# Tuning a nanobody against a nucleoside 2-deoxyribosyltransferase

The starting design is a nanobody that lays its third binding loop, CDR3, along a strand of a nucleoside 2-deoxyribosyltransferase from Paenibacillaceae. All structures and binding outcomes here are computed predictions, not measurements.

Target sequence: MISAVAIGFSLESLSTYTDIAWAHHDPSTAIGMSNREYMLMVERAVVQSDVVVFDATNENLSVDEVVIIHTAYTNRTPIIAVGLRSLSPLLEEMVSQRLPGLDFVVDHLMANYRLSK

Starting nanobody: QVQLQESGGGLVQPGGSLRLSCSASGSIYSIYSMGWYRQALGKQRELVANIKGDGTIVYIDSVKGRFTISRDNAKNMVYLQMNSLKPEDTAVYFCNAVVTLPGLPGFLFIYWGQGTQVTVSS

The predicted pose of the binder on its target:
Amino acid sequence: MISAVAIGFSLESLSTYTDIAWAHHDPSTAIGMSNREYMLMVERAVVQSDVVVFDATNENLSVDEVVIIHTAYTNRTPIIAVGLRSLSPLLEEMVSQRLPGLDFVVDHLMANYRLSK
Amino acid sequence: QVQLQESGGGLVQPGGSLRLSCSASGSIYSIYSMGWYRQALGKQRELVANIKGDGTIVYIDSVKGRFTISRDNAKNMVYLQMNSLKPEDTAVYFCNAVVTLPGLPGFLFIYWGQGTQVTVSS
């Protein structure tokens, strides 16, 4: 099963796509963890995933969300942005592919990624 | 990893009752929520009921007063008591769990059961 780290989507929207093993980023579940431990966990989650998918329809990514995306970039994990809005130059460089919606992302992943693992 | 197993589906007359059960097994750090979704033939999967770890419960309007969700935390079980069943309740019912995994707090992982058929026919 294809695994994906998901950033900026609701649990409800991710739950409609049952063919993907979603890891929804929710920092509230890391309460009591040191910053160093949290960073190592982010790195582990990215390394264990096939792809990182983020909602680019919102112009206001948090700093931590950008760090997760950058961690995927340096790890050479594919990064898919949902939405067709222009991104800042550095985010554009990190994104492997732009798609207009989650349904397009899931179709793309089912067609192209399950065989690579 | 984590597996969900549903049971309790079947064929029932209108006005009847069924109790669905779902067990979660595998390496789980904590359970954020468990719940039930249903999918009727030719329709999208919809939430039926959800119970969070803090005890917060949500139902869709069409089942309020007829369905009751409950949990057994010691057994990692969730139940759906379905009373006063109607033909429109006919669907495959899926157990859903949202959990944290050992070594990966900060991420919520979404798991699904294989589904159990509920058929209400006159």

Numbering runs sequentially along each chain, without an antibody scheme. The binder's Gly106, Leu108 and Ile110 pair backbone to backbone with the target's Asp26, His24 and Trp22. Binder Leu104 and Phe107 lean on the target helix carrying Met41 and Ala45, while binder Tyr32, Val98, Leu108 and Ile110 gather around target Leu11.

Each step applies swaps to the parent, the best nanobody so far. Swapped residues always belong to the binder.

## 1. Gly106 to Asn, Phe109 to Asn

With these swaps, the modelled interaction gets weaker. In the parent, Gly106 bonds to the backbone of target Asp26 and Phe109 covers target Ala23. The variant has no reliable placement, so crowding at 106 and lost hydrophobic cover at 109 are only possible explanations.

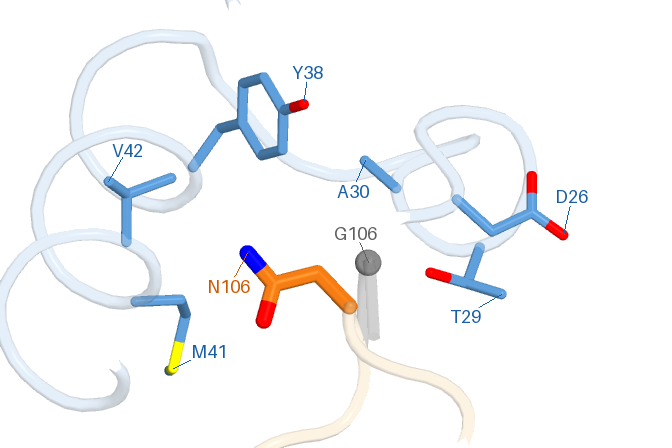
Gly106 to Asn near target Asp26, Thr29 and Tyr38, with the old residue gray, the new one orange and the target blue. Only one of the repeated predictions is pictured each time, with dashes for its possible hydrogen bonds; only those that persist from model to model count as bonds in the text.

## 2. Leu104 to Lys, Leu108 to Trp

Computed binding goes down. Leu104 had rested against target Met41, Arg44 and Ala45, and Leu108 against target Leu11, Asp26 and Thr29. The new contacts are uncertain, but lysine may be repelled by Arg44, and tryptophan may be too bulky.

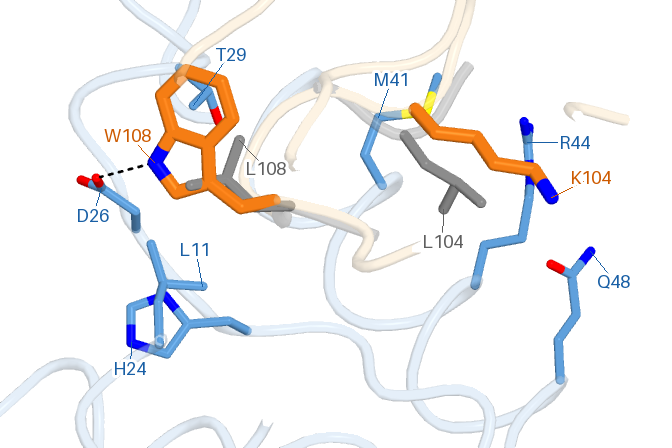
Leu104 to Lys and Leu108 to Trp, with target Leu11, Asp26, Met41 and Arg44.

## 3. Asn96 to Phe, Thr100 to Glu, Gly106 to Tyr

This trio is inferior by the score. Asn96 had grazed target Ser15, Thr100 had touched target Thr29, and Gly106 had paired with target Asp26. No dependable pose emerges, perhaps because a ring cannot fit where glycine brings the backbones together.

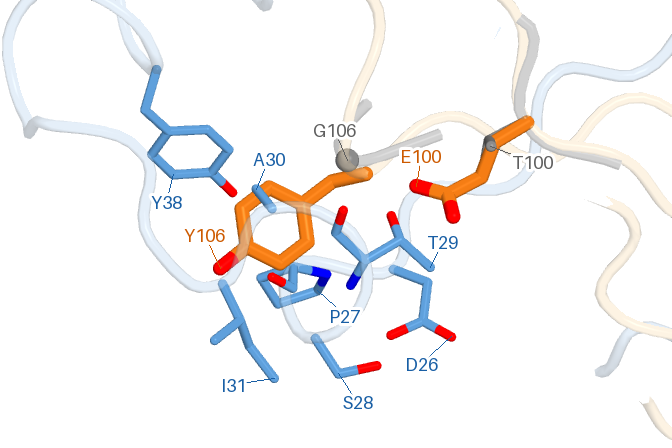
Gly106 to Tyr and Thr100 to Glu, overlaid on the parent's pose near target Asp26 and Thr29.

## 4. Gly106 to Asp, Phe107 to Val

The variant is predicted to bind worse, leaving the starting design as parent. Phe107 had spanned the target's strand at Ala23 and His25 and its helix around Met41. Valine may fall short, and aspartate may disturb the pairing with target Asp26, though the variant's position is unresolved.

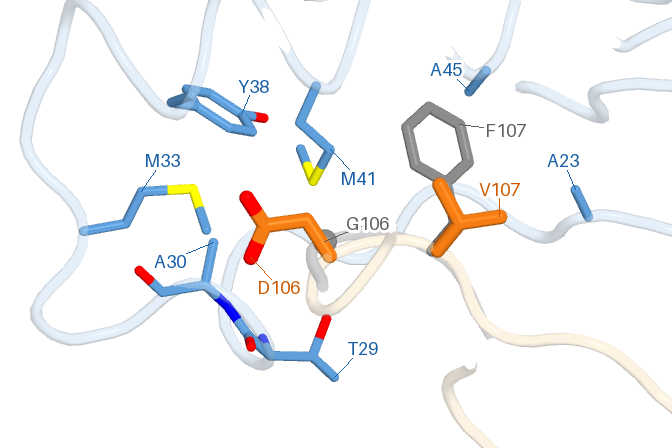
Gly106 to Asp and Phe107 to Val, overlaid on the parent's pose near target Ala23, Tyr38 and Met41.

## 5. Leu104 to Tyr, Phe107 to Leu

Computed binding goes up sharply, and this design becomes the parent. Tyr104 keeps the packing against target Met41, Arg44 and Ala45 and adds a hydrogen bond to target Gln48. Leu107 retains target Ala23, His25 and Met41 while giving up Val5, Val42 and Ala45. A ring with a polar tip plausibly suits this partly greasy helix, although the smaller leucine could also contribute.

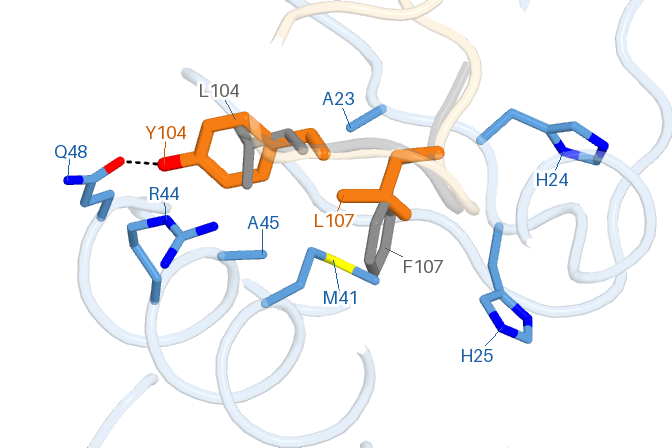
Leu104 to Tyr and Phe107 to Leu, with target His25, Met41, Arg44 and Gln48.

## 6. Tyr32 to Leu, Thr100 to Asn, Leu108 to Arg

The modelled interaction gets much weaker. Tyr32 and Leu108 had both touched target Leu11, with Thr100 against target Thr29. Shortening one neighbour of Leu11 and charging another may spoil that hydrophobic cluster, but there is no trustworthy pose to check.

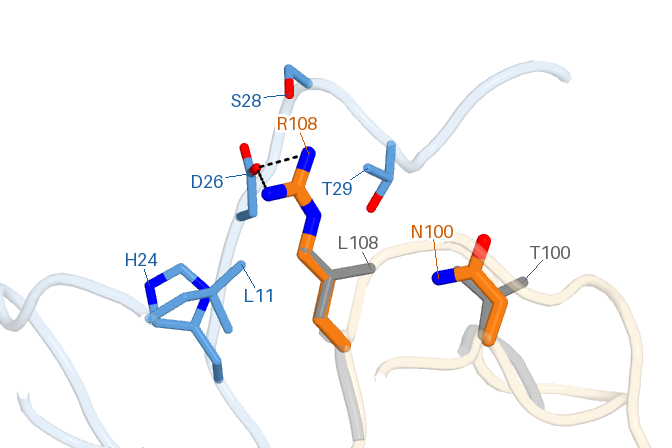
Leu108 to Arg and Thr100 to Asn beside target Leu11, Asp26 and Thr29.

## 7. Leu108 to Ile, Phe109 to Leu, Ile110 to Val

By the score, the result is far inferior. The parent's residues run alongside target Trp22 to His24, with Ile110 also reaching target Leu11 and Leu14. The variant stays hydrophobic yet cannot be placed with confidence, suggesting that size and branching matter along this strand.

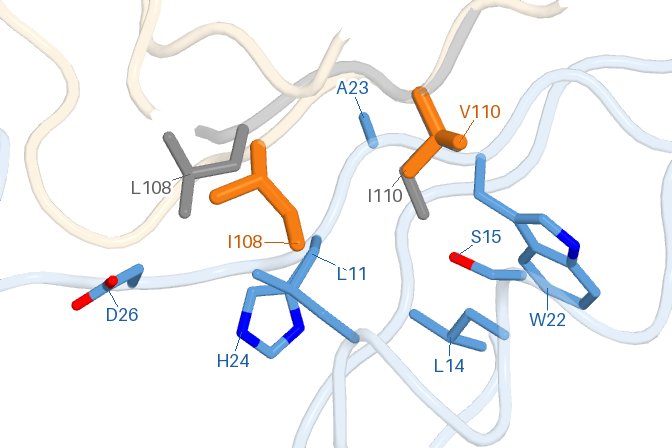
Leu108 to Ile and Ile110 to Val, overlaid on the parent's pose near target Leu11, Leu14 and Trp22.

## 8. Gly53 to Ser, Asp54 to Ser, Pro105 to Arg

This combination is predicted to bind better, and all three swaps carry forward. Positions 53 and 54, in CDR2, make no lasting target contact before or after. Pro105 had touched target Ala30 and Met33, whereas Arg105 keeps only Met33. The contacts do not explain the gain.

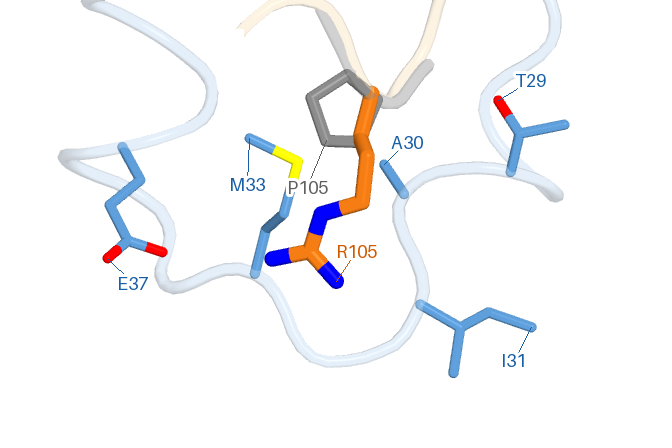
Pro105 to Arg near target Ala30, Met33 and Glu37.

## 9. Arg105 to Leu, Leu108 to Thr, Phe109 to Met

Computed binding drops steeply. Leu105 still meets target Met33, and Met109 target Ala23. Thr108 keeps the backbone pairing with target His24 and adds a hydrogen bond to it, but stops packing against target Leu11, His24 and Asp26. Binder Arg45 also gains a hydrogen bond to target Thr18. The lost packing seems to outweigh these polar gains.

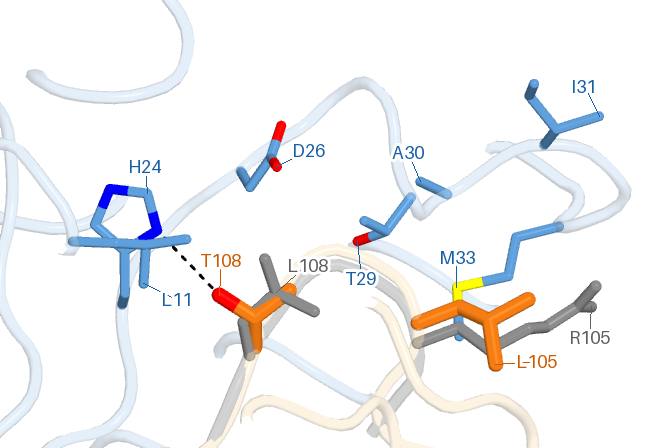
Leu108 to Thr and Arg105 to Leu, with target Leu11, His24 and Met33.

## 10. Tyr104 to Phe, Gly106 to Asp

The pair is predicted to bind much worse, and its placement is uncertain. Phenylalanine lacks the hydroxyl that tyrosine offers target Gln48. Aspartate adds bulk and charge where Gly106 now hydrogen-bonds to target Asp26 and Thr29. Either could be responsible.

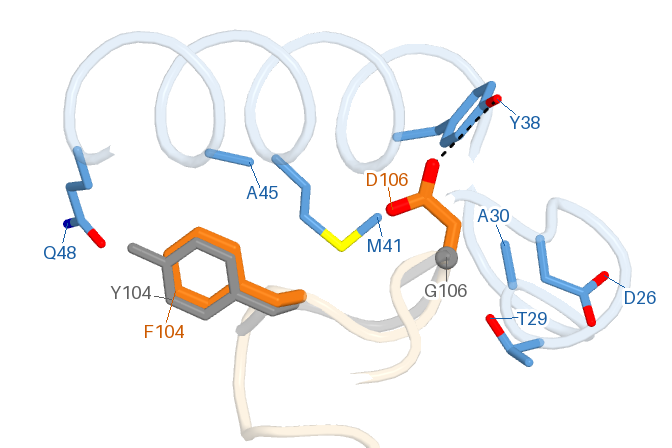
Tyr104 to Phe and Gly106 to Asp, with target Asp26, Thr29 and Gln48.

## 11. Gly103 to Ser, Leu108 to Arg

Here the modelled interaction weakens. Ser103 preserves the backbone hydrogen bond to target Arg44. Arg108 keeps most of leucine's contacts and forms a salt bridge with target Asp26, but no longer packs against target His24, and binder Thr100 loses target Thr29. The charge pair apparently cannot compensate.

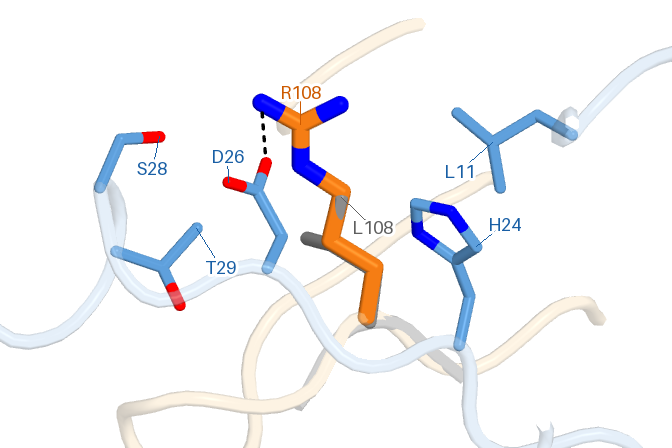
Leu108 to Arg among target Leu11, His24, Asp26 and Thr29.

## 12. Tyr104 to Ser, Leu108 to Ala

This design is far inferior by the score. Tyr104 had lain along the target helix from Met41 to Gln48, and Leu108 had filled the space between target Leu11 and Thr29. No convincing pose remains, probably because such short side chains bury too little surface.

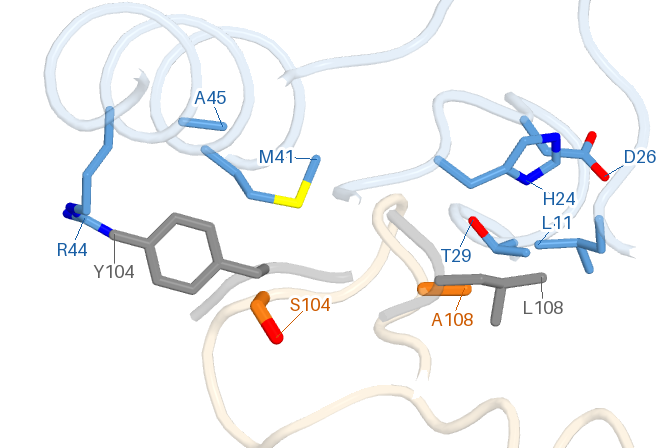
Tyr104 to Ser and Leu108 to Ala, with target Leu11, Thr29, Met41 and Arg44.

## 13. Gly103 to Ser, Tyr104 to Phe, Leu108 to Ile

Computed binding falls a long way. Ser103 and Ile108 keep their predecessors' contacts, and Phe104 still lies against target Met41, Arg44 and Ala45. The visible loss is the hydrogen bond to target Gln48. That points to tyrosine's hydroxyl, though the other swaps could carry subtler costs in loop shape.

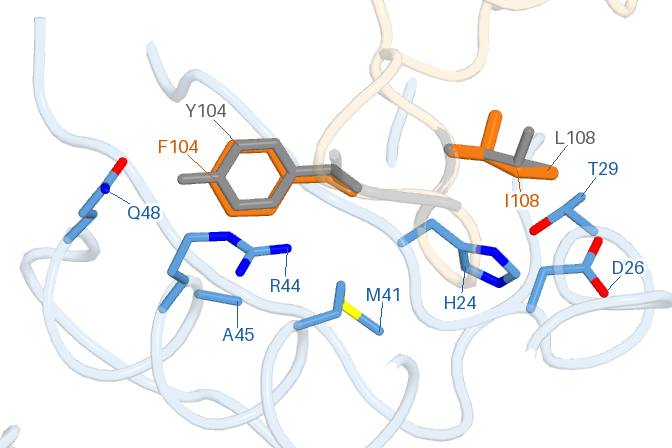
Tyr104 to Phe and Leu108 to Ile, with target His24, Asp26, Arg44 and Gln48.

## 14. Asn96 to Glu, Thr100 to Val

The modelled interaction gets stronger, making this the new parent. Where Asn96 only brushed target Ser15, the longer Glu96 forms a hydrogen bond. Val100 rests on target Thr29 as threonine did, with a methyl replacing the hydroxyl. Better reach, greasier packing or both may account for the gain.

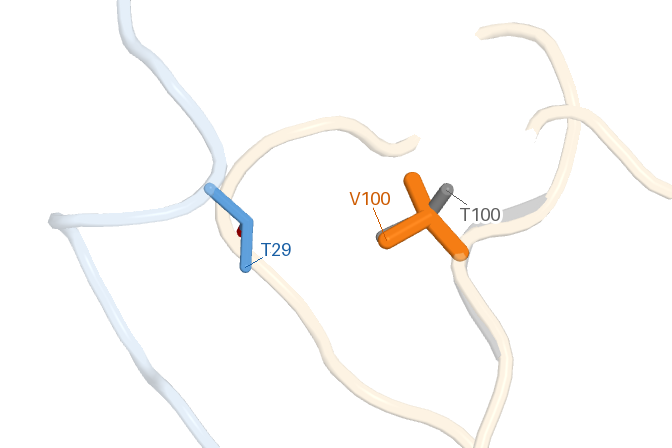
Thr100 to Val beside target Thr29.

## 15. Arg105 to Tyr, Leu108 to Phe

These swaps leave the nanobody predicted to bind far worse. Arg105 had touched target Met33, and Leu108 had nestled among target Leu11, His24, Asp26 and Thr29. As with tryptophan in step 2, no reliable pose appears, hinting that rings fit poorly at 108.

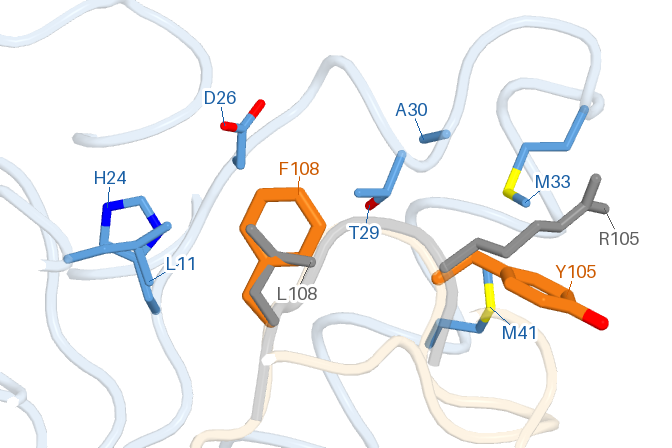
Arg105 to Tyr and Leu108 to Phe, with target Leu11, His24 and Met33.

## 16. Gly106 to Val, Leu107 to His

A large fall in computed binding follows, and the new contacts cannot be assigned. Branched valine may obstruct the close approach glycine makes to target Asp26 and Thr29. Histidine brings polarity where leucine had lain against target His25 and Met41, another possible cost.

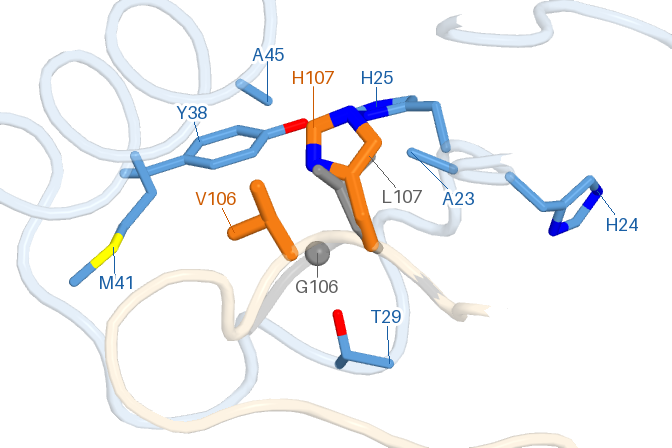
Gly106 to Val and Leu107 to His near target His25, Thr29 and Met41.

## 17. Glu96 to Asn, Tyr104 to Leu, Arg105 to Pro

Restoring these starting residues makes the modelled interaction much weaker. Asn96 loses the hydrogen bond to target Ser15, and Leu104 loses both the bond to target Gln48 and the contact with target Ala45. Pro105 still touches target Met33. This fits a role for those hydrogen bonds without isolating either.

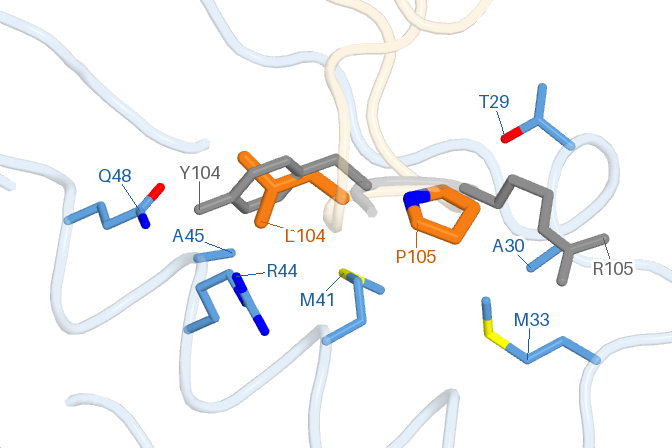
Tyr104 to Leu and Arg105 to Pro, with target Met33, Ala45 and Gln48.

## 18. Val98 to Leu, Leu108 to Tyr, Phe109 to Tyr

The score rates this variant far inferior. Val98 and Leu108 had shared target Leu11, while Phe109 covered target Ala23. Every replacement is larger, so overcrowding is plausible, though the pose is too uncertain to show it.

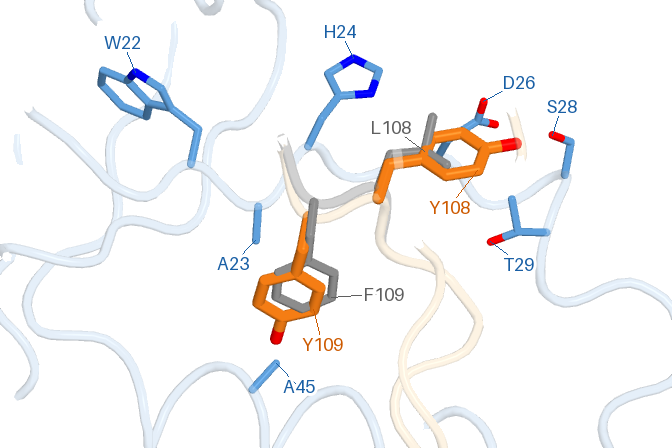
Leu108 to Tyr and Phe109 to Tyr along target Trp22, Ala23 and His24.

## 19. Tyr32 to Leu, Glu96 to Leu

Computed binding goes down markedly. Leu32 loses tyrosine's contact with target Leu11. Leu96 merely skims target Ser15, where glutamate had hydrogen-bonded, and binder Tyr37 loses Ser15 too. Together the swaps appear to loosen the hold on this helical patch.

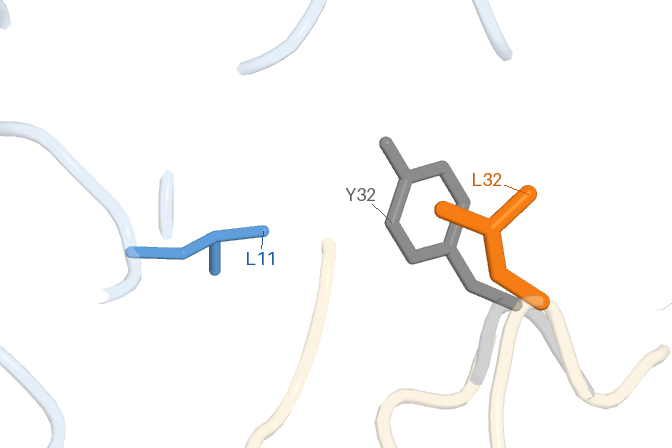
Tyr32 to Leu beside target Leu11.

## The resulting design

The best design comes from step 14 and is predicted to bind far better than the start. It carries Gly53 to Ser, Asp54 to Ser, Asn96 to Glu, Thr100 to Val, Leu104 to Tyr, Pro105 to Arg and Phe107 to Leu.

Final nanobody: QVQLQESGGGLVQPGGSLRLSCSASGSIYSIYSMGWYRQALGKQRELVANIKSSGTIVYIDSVKGRFTISRDNAKNMVYLQMNSLKPEDTAVYFCEAVVVLPGYRGLLFIYWGQGTQVTVSS

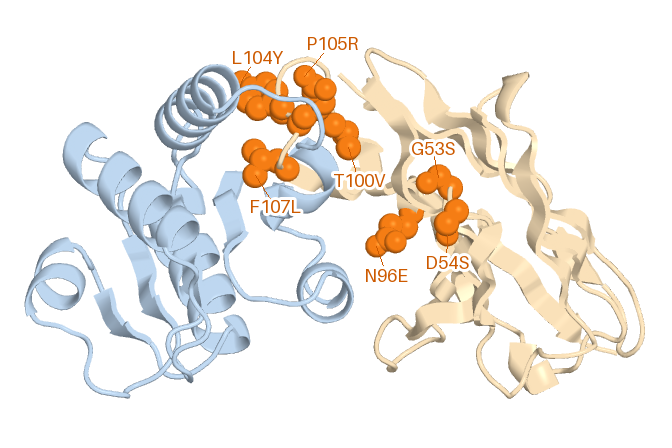
The final complex, with the target pale blue, the binder pale orange and side chains that differ from the start as orange spheres.

## What this target wants

The predictions favor a CDR3 that pairs its backbone with target Trp22, His24 and Asp26, using glycine at 106, leucine at 108 and isoleucine at 110. Every variant that replaces Gly106 or Leu108 loses computed binding, although swaps always come in groups, so single-position preferences remain inferences.

Around that core, the favored binder has tyrosine at 104 to cover the target helix and reach Gln48, leucine at 107 against target His25 and Met41, and glutamate at 96 to bond with target Ser15. It keeps Tyr32 and Val98 on target Leu11, Val100 on target Thr29 and Phe109 on target Ala23. Its Ser53, Ser54 and Arg105 help as a set, for unclear reasons.

The predictions argue against adding a side chain at 106, removing tyrosine's ring or hydroxyl at 104, and making 108 aromatic, small, charged or differently branched. They favor new polar contacts where the surrounding hydrophobic packing largely survives.